The target was the Peptidase C39-like domain-containing protein from Burkholderiales.

Target sequence: MPKQLQDEWCWAAVSIALRSFYGRNGNAMTQCQLACKVLCNPNCCDSLTDCNRPEDLQVALVAAGVTAQLFAGPLNEQDITNQLQNNRAIGVRIAWSSSNAHFVSVFGIYDTQTQGVWVDVGDPDVGGGVGTTSLDALTSNYRSGGGVWTHTYLTA

Starting minibinder sequence: QRFLEHQRFALSFLLKTYDLSEENRAYLRREAERIFERALEGAANEAVREFWRVFREVAEREAQ

In silico complex, binder last:
């Protein structure tokens, strides 16, 4: 997952990555260009601080040309597997509090036999932008502070 | 078997989302084959962690 270019732009980073993954519309789009579209502000590429604000991932995905269906709560192993086997990535909302939420993407899943089911996570807020964690940790104890998977974005 | 199929999809996702040179794409495909095809049951986490280290190093160099 390429790095978010502003502190509040996880919605932009996830949406641009999924736009590139699906390859529709042909033209590359940058995070600031997506922010222009989502926020109705033509200056987001020139004045980044005015556009550095939180936004809903579904709104951002649609503006990036990605179909998104919002679903409350986490997915189980079978639902994740079904999405990935159909070449569909998953958007995930993680919350630490009512005012502290983040977006990541699930793009891989595997069974370890001894340590349960694990997922590959694209996180635009961490160094390197990719990692692996158990499905249980993604669901209810994500990163330091114990983030909880509150919403799912079924993308296509 | 299923492990390899799932990790091939994960690699495809990364290669489509990062702007990488053709040389580094080819390198990452070779490393993925080497690491994941040698992974045995019970060693999946070690293989996945090893590959993500390799991938992160390449992605960080390309971003310079």
């Amino acid at each position: 997952m390429p790095k978010q270019l502003q502190d509040e732009w996880c919605w932009a980073a996830v949406s641009i990555a999924l736009r590139s993954f699906y390859g529709r519309n042909g033209n590359a789009m940058t995070q600031c260009q997506l922010a222009c579209k989502v926020l109705c502000n033509p200056n987001c590429c020139d004045s980044l601080t005015d556009c550095n604000r939180p936004e809903d991932l579904q709104v951002a995905l649609v503006a990036a040309g990605v179909t998104a269906q919002l679903f409350a709560g986490p997915l189980n192993e079978q639902d994740i597997t079904n999405q990935l086997q159909n070449n569909r990535a998953i958007g995930v909302r993680i919350a630490w509090s009512s005012s502290n939420a983040h977006f990541v993407s699930v793009f891989g899943i595997y069974d370890t036999q001894t340590q349960g089911v694990w997922v590959d996570v694209g996180d635009p807020d961490v160094g390197g932008g990719v990692g692996t964690t158990s499905l249980d940790a993604l669901t209810s104890n994500y990163r330091s502070g114990g983030g909880v998977w509150t919403h799912t974005y079924l993308t296509a | 078997q299923r492990f390899l199929e799932h990790q091939r999809f994960a690699l495809s996702f990364l290669l489509k989302t990062y702007d990488l040179s053709e040389e580094n794409r080819a390198y990452l495909r070779r490393e993925a084959e080497r690491i994941f095809e040698r992974a045995l049951e019970g060693a999946a986490n070690e293989a996945v962690r090893e590959f993500w280290r390799v991938f992160r190093e390449v992605a960080e160099r390309e971003a310079q």

Nothing here was measured; all structures and outcomes are computed predictions.

The first trial changed A to L at position 10, in the binder's first helix, where the alanine rested against target F107. The resulting complex was predicted to be far looser than the starting one. No reliable binding arrangement emerged, which suggested that there was little room for a larger side chain beside F107.

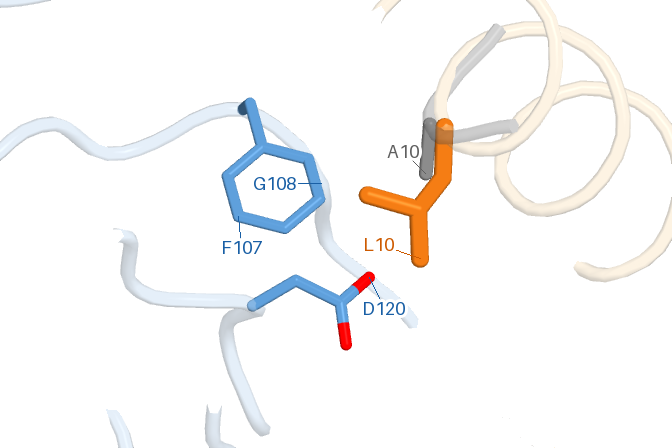
A to L at position 10, with the old side chain gray, the new one orange, and target F107, G108 and D120 blue. Only one of the repeated predictions is pictured each time, with dashes for its possible hydrogen bonds; the description keeps to bonds found in a majority of the models.

The second trial combined F to A at position 13 with T to A at position 17. Binder F13 had touched target L18, F21, A89 and F107, and binder T17 had touched target A17 and F21. The pair made modelled binding much worse and left the binder without a dependable placement. Lost nonpolar surface was a plausible cause, though neither replacement was tested alone.

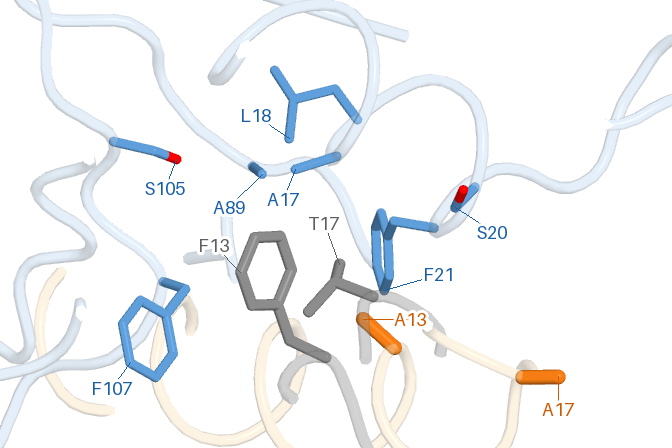
F to A at position 13 and T to A at position 17, near target A17, L18, F21 and F107.

Next came T to W at position 17, facing target A17 and F21, with A to R at position 44, where the third helix met target Y110. Predicted affinity fell sharply. No trustworthy contacts could be assigned, but either large side chain might have crowded the interface.

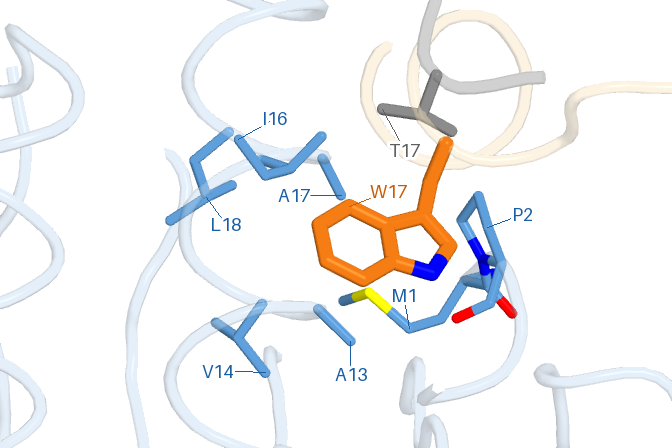
T to W at position 17, near target M1, P2 and A17.

The fourth trial paired F to M at position 3 with W to H at position 52. Binder F3 had leaned on target Y110, while W52, in the third helix, had covered target F107, D120 and V130 through T132, hydrogen bonding to D120. The variant was a worse predicted binder than the working design. M3 still reached Y110, but H52 touched only Y110 and T132, and binder N45 lost its hydrogen bonds to the target. A polar ring may have suited this patch poorly, although methionine could also have contributed.

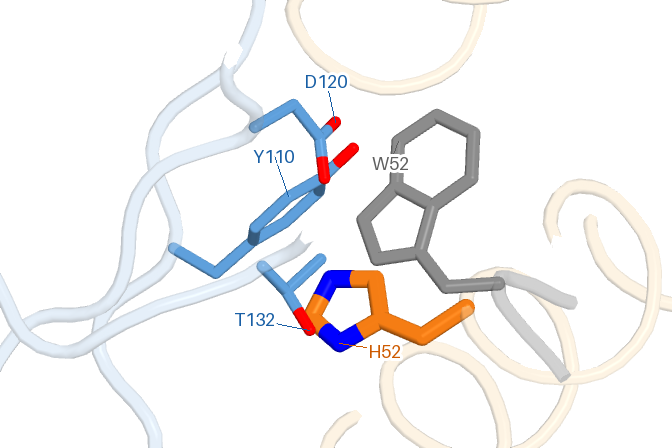
W to H at position 52, near target Y110, D120 and T132.

N to W at position 45 replaced a third-helix residue that hydrogen bonded to target Y110 and Q115 and lay against T112 and W118. This was predicted to be detrimental to binding. Tryptophan touched Y110 and T112 but gave up W118 and both bonds, perhaps because its broad ring fitted awkwardly.

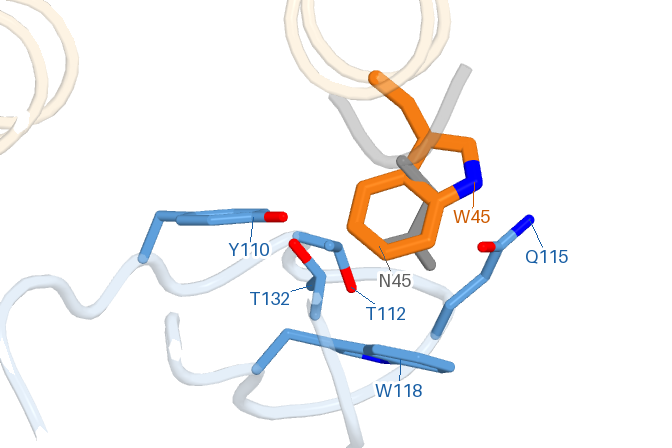
N to W at position 45, near target Y110, T112, Q115 and W118.

Farther along that helix, F to L at position 55 removed a ring resting on target V130. The modelled complex was looser than that of the working design. Leucine only grazed target Y110, D120 and V130, and the binder shifted, gaining some first-helix contacts but losing hydrogen bonds to the target backbone at I109 and M1. The ring may have helped set the binder's orientation.

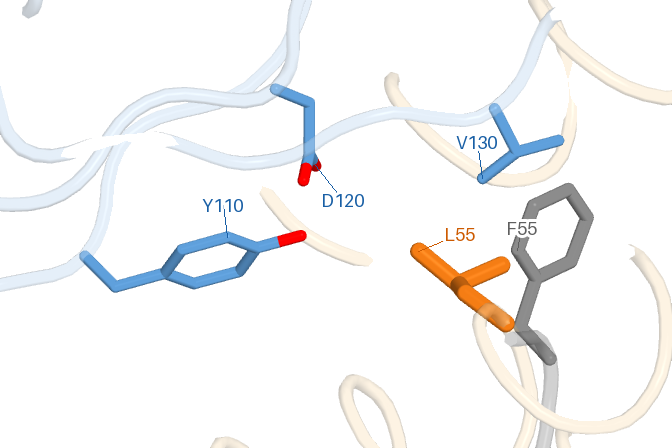
F to L at position 55, near target Y110, D120 and V130.

The seventh trial changed L to F at position 14, another first-helix neighbor of target F107. It made predicted binding far worse, and no convincing complex formed. As at position 10, added bulk probably could not be accommodated.

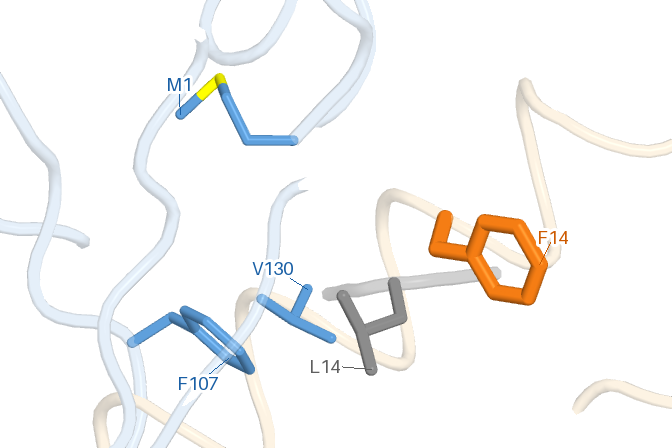
L to F at position 14, near target M1, F107 and V130.

The eighth trial joined F to Y at position 9 with K to H at position 16. Binder F9 had nestled among target F21, L84, N87 and F107, and K16 had lain against F21. Computed affinity dropped steeply, and the binder's placement became uncertain. Burying a hydroxyl in mostly nonpolar surroundings could have been costly, but the histidine's effect could not be separated.

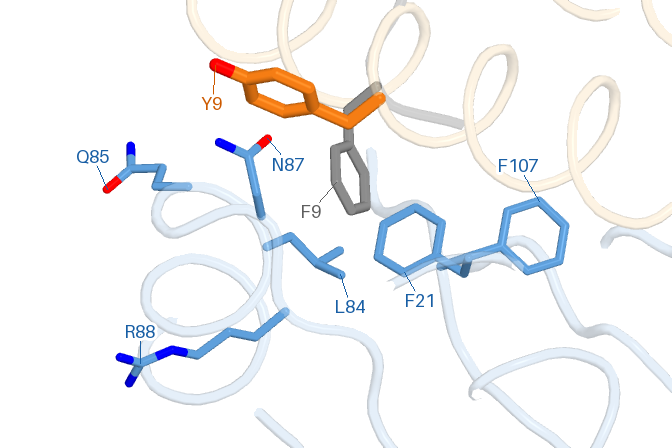
F to Y at position 9, near target F21, L84, N87 and F107.

F to Y at position 9 was then combined with F to L at position 13, altering both rings that shared target F21 and F107. This variant was expected to be a much poorer binder and again had no reliable placement. The recurring tyrosine was suspect, although it was never tested by itself.

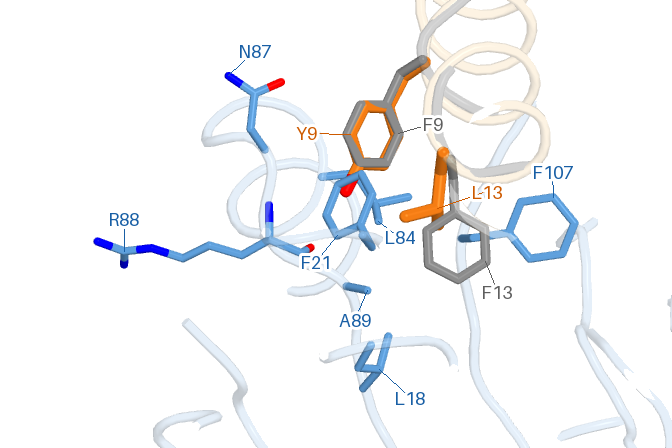
F to Y at position 9 and F to L at position 13, near target L18, F21, L84 and F107.

The tenth trial, still on the starting sequence, changed N to L at position 45, removing the amide bonded to target Y110 and Q115. The replacement was predicted to benefit binding and entered the working design. Leucine lay against target Y110 and W118. A moderately sized nonpolar side chain apparently suited these aromatic rings better than either asparagine or bulky tryptophan.

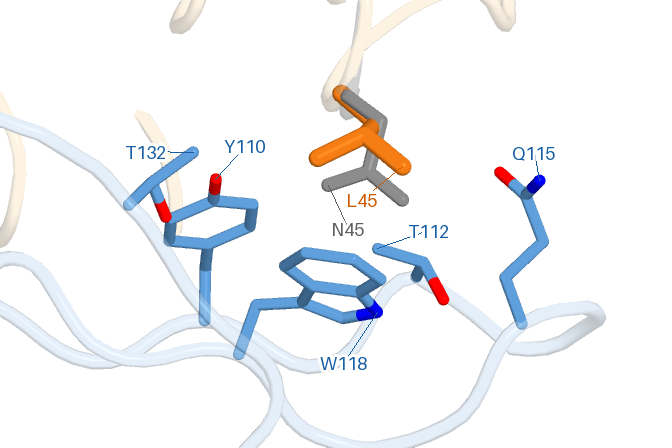
N to L at position 45, near target Y110, T112, Q115 and W118.

K to I at position 16 exchanged the first-helix lysine that lay along target F21. The complex was predicted to be much looser than with the working design. Isoleucine kept that contact, but binder T17 lost target F21 and binder Y18 lost target P2. Branching close to the backbone may have disturbed the end of the helix.

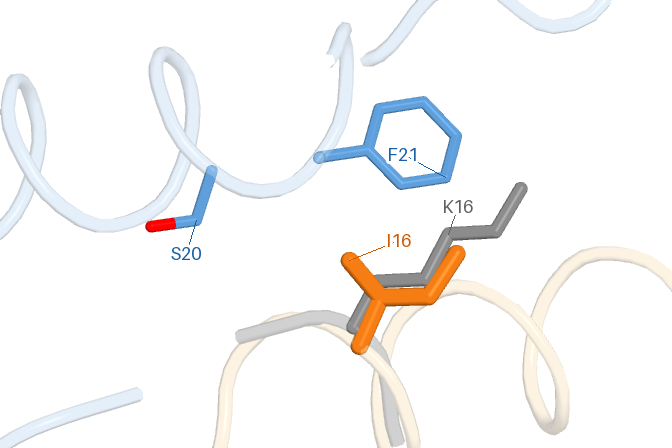
K to I at position 16, near target S20 and F21.

The twelfth trial changed F to N at position 13, amid target L18, F21, A89 and F107. It made little difference to modelled binding and was not carried forward. Asparagine still touched F21 and F107 and hydrogen bonded to the F107 backbone. The backbone of binder K16 gained bonds to target S20 and F21, while binder F9 lost much of its packing. The new polar contacts may have offset the lost nonpolar ones.

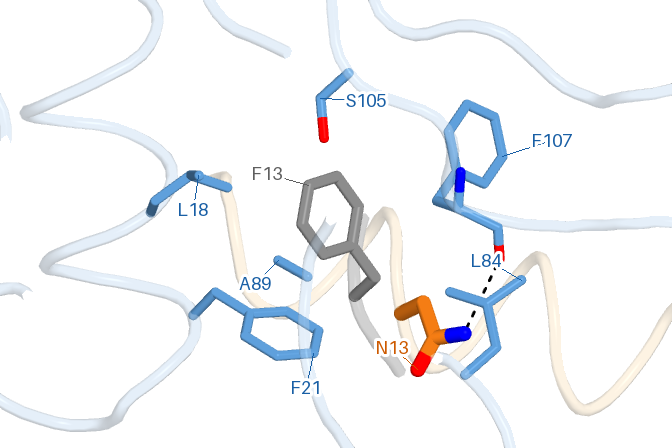
F to N at position 13, near target L18, F21, A89 and F107.

In the third helix, A to P at position 44 was tried with R to K at position 49. By then A44 had no persistent target contact, and R49 lay on target W118. Predicted affinity rose, and both replacements joined the working design. Proline met target T112, and lysine touched W118 and T132. The added packing may have helped, though neither replacement could be credited alone.

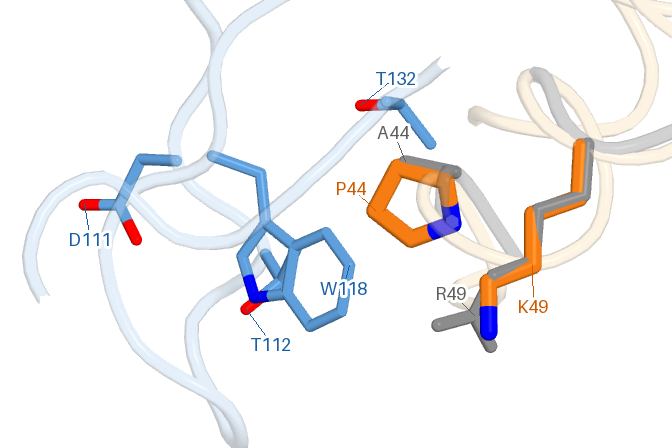
A to P at position 44 and R to K at position 49, near target T112, W118 and T132.

The fourteenth trial changed W to L at position 52, removing the ring that spanned target F107, D120 and V130 through T132. The variant was a better predicted binder and became the working design. Leucine kept only the contacts with V130, G131 and T132, and target D120 lost its hydrogen bonds from both this position and binder Q7. These losses did not explain the gain, but they showed that the large ring was dispensable.

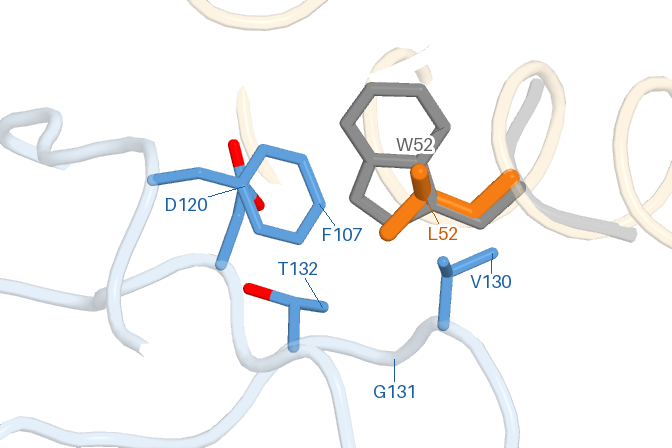
W to L at position 52, near target F107, D120, V130, G131 and T132.

K to Q at position 16 was then paired with F to P at position 55. Binder K16 still rested on target F21, whereas F55 now only brushed target V130. The combination was predicted to be highly detrimental and gave no credible bound arrangement. Proline within the third helix could have distorted it, though losing the lysine might also have mattered.

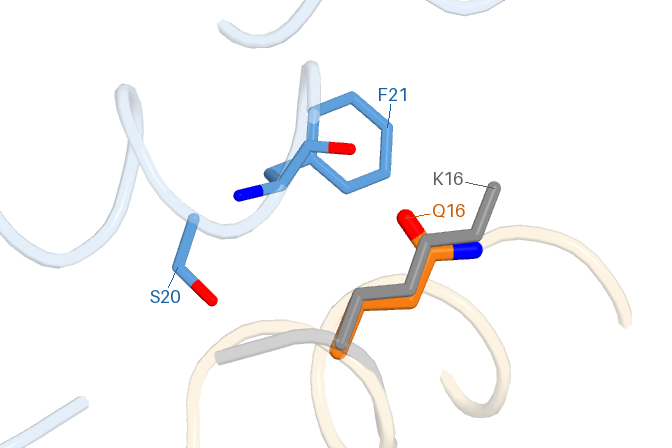
K to Q at position 16, near target S20 and F21.

The sixteenth trial changed K to M at position 49, where lysine lay against target W118. The modelled complex was about as tight as before, and lysine was retained. Methionine left W118 and only skimmed target T132, suggesting that this position contributed little.

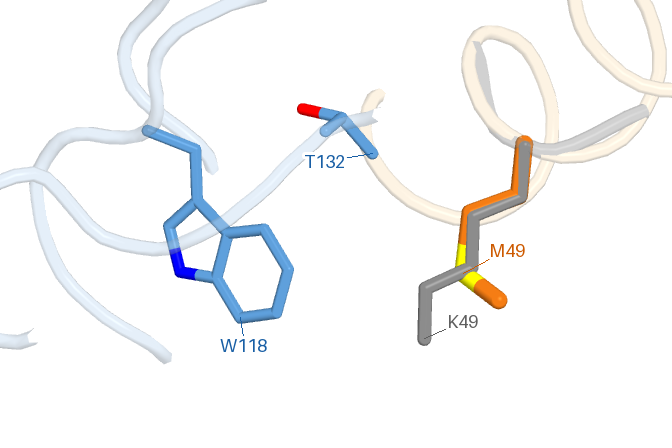
K to M at position 49, near target W118 and T132.

The best design overall carried A to P at position 44, N to L at position 45, R to K at position 49 and W to L at position 52. It was predicted to bind far better than the start, with a confidently modelled interface.

Final sequence: QRFLEHQRFALSFLLKTYDLSEENRAYLRREAERIFERALEGAPLEAVKEFLRVFREVAEREAQ

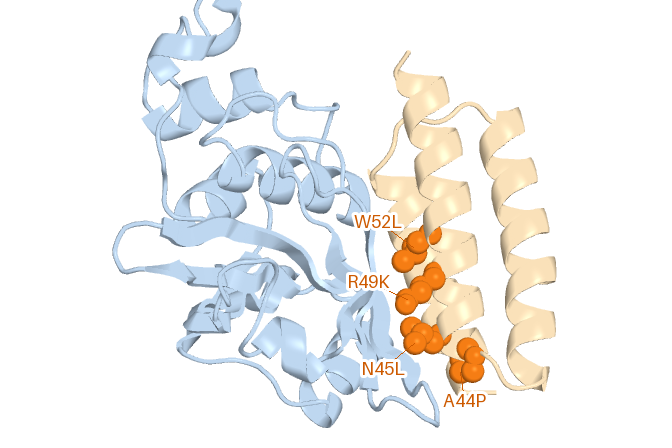
The final complex, with the target pale blue, the binder pale orange, and side chains that differ from the start as orange spheres.

The predictions favored a largely nonpolar face built from two binder helices. On the first, F9, F13, L14 and a small A10 surrounded target F107, while K16 and T17 met target F21. Asparagine, with its backbone hydrogen bond, was tolerated at position 13. On the third helix, they favored leucine at position 45 against target Y110 and W118, leucine at position 52 against target V130 through T132, and P44 together with K49. They disfavored added bulk at positions 10 and 14, isoleucine at 16, tryptophan at 45 and leucine at 55. Tyrosine at 9, alanine or tryptophan at 17 and proline at 55 also looked best avoided, though that evidence came only from paired replacements.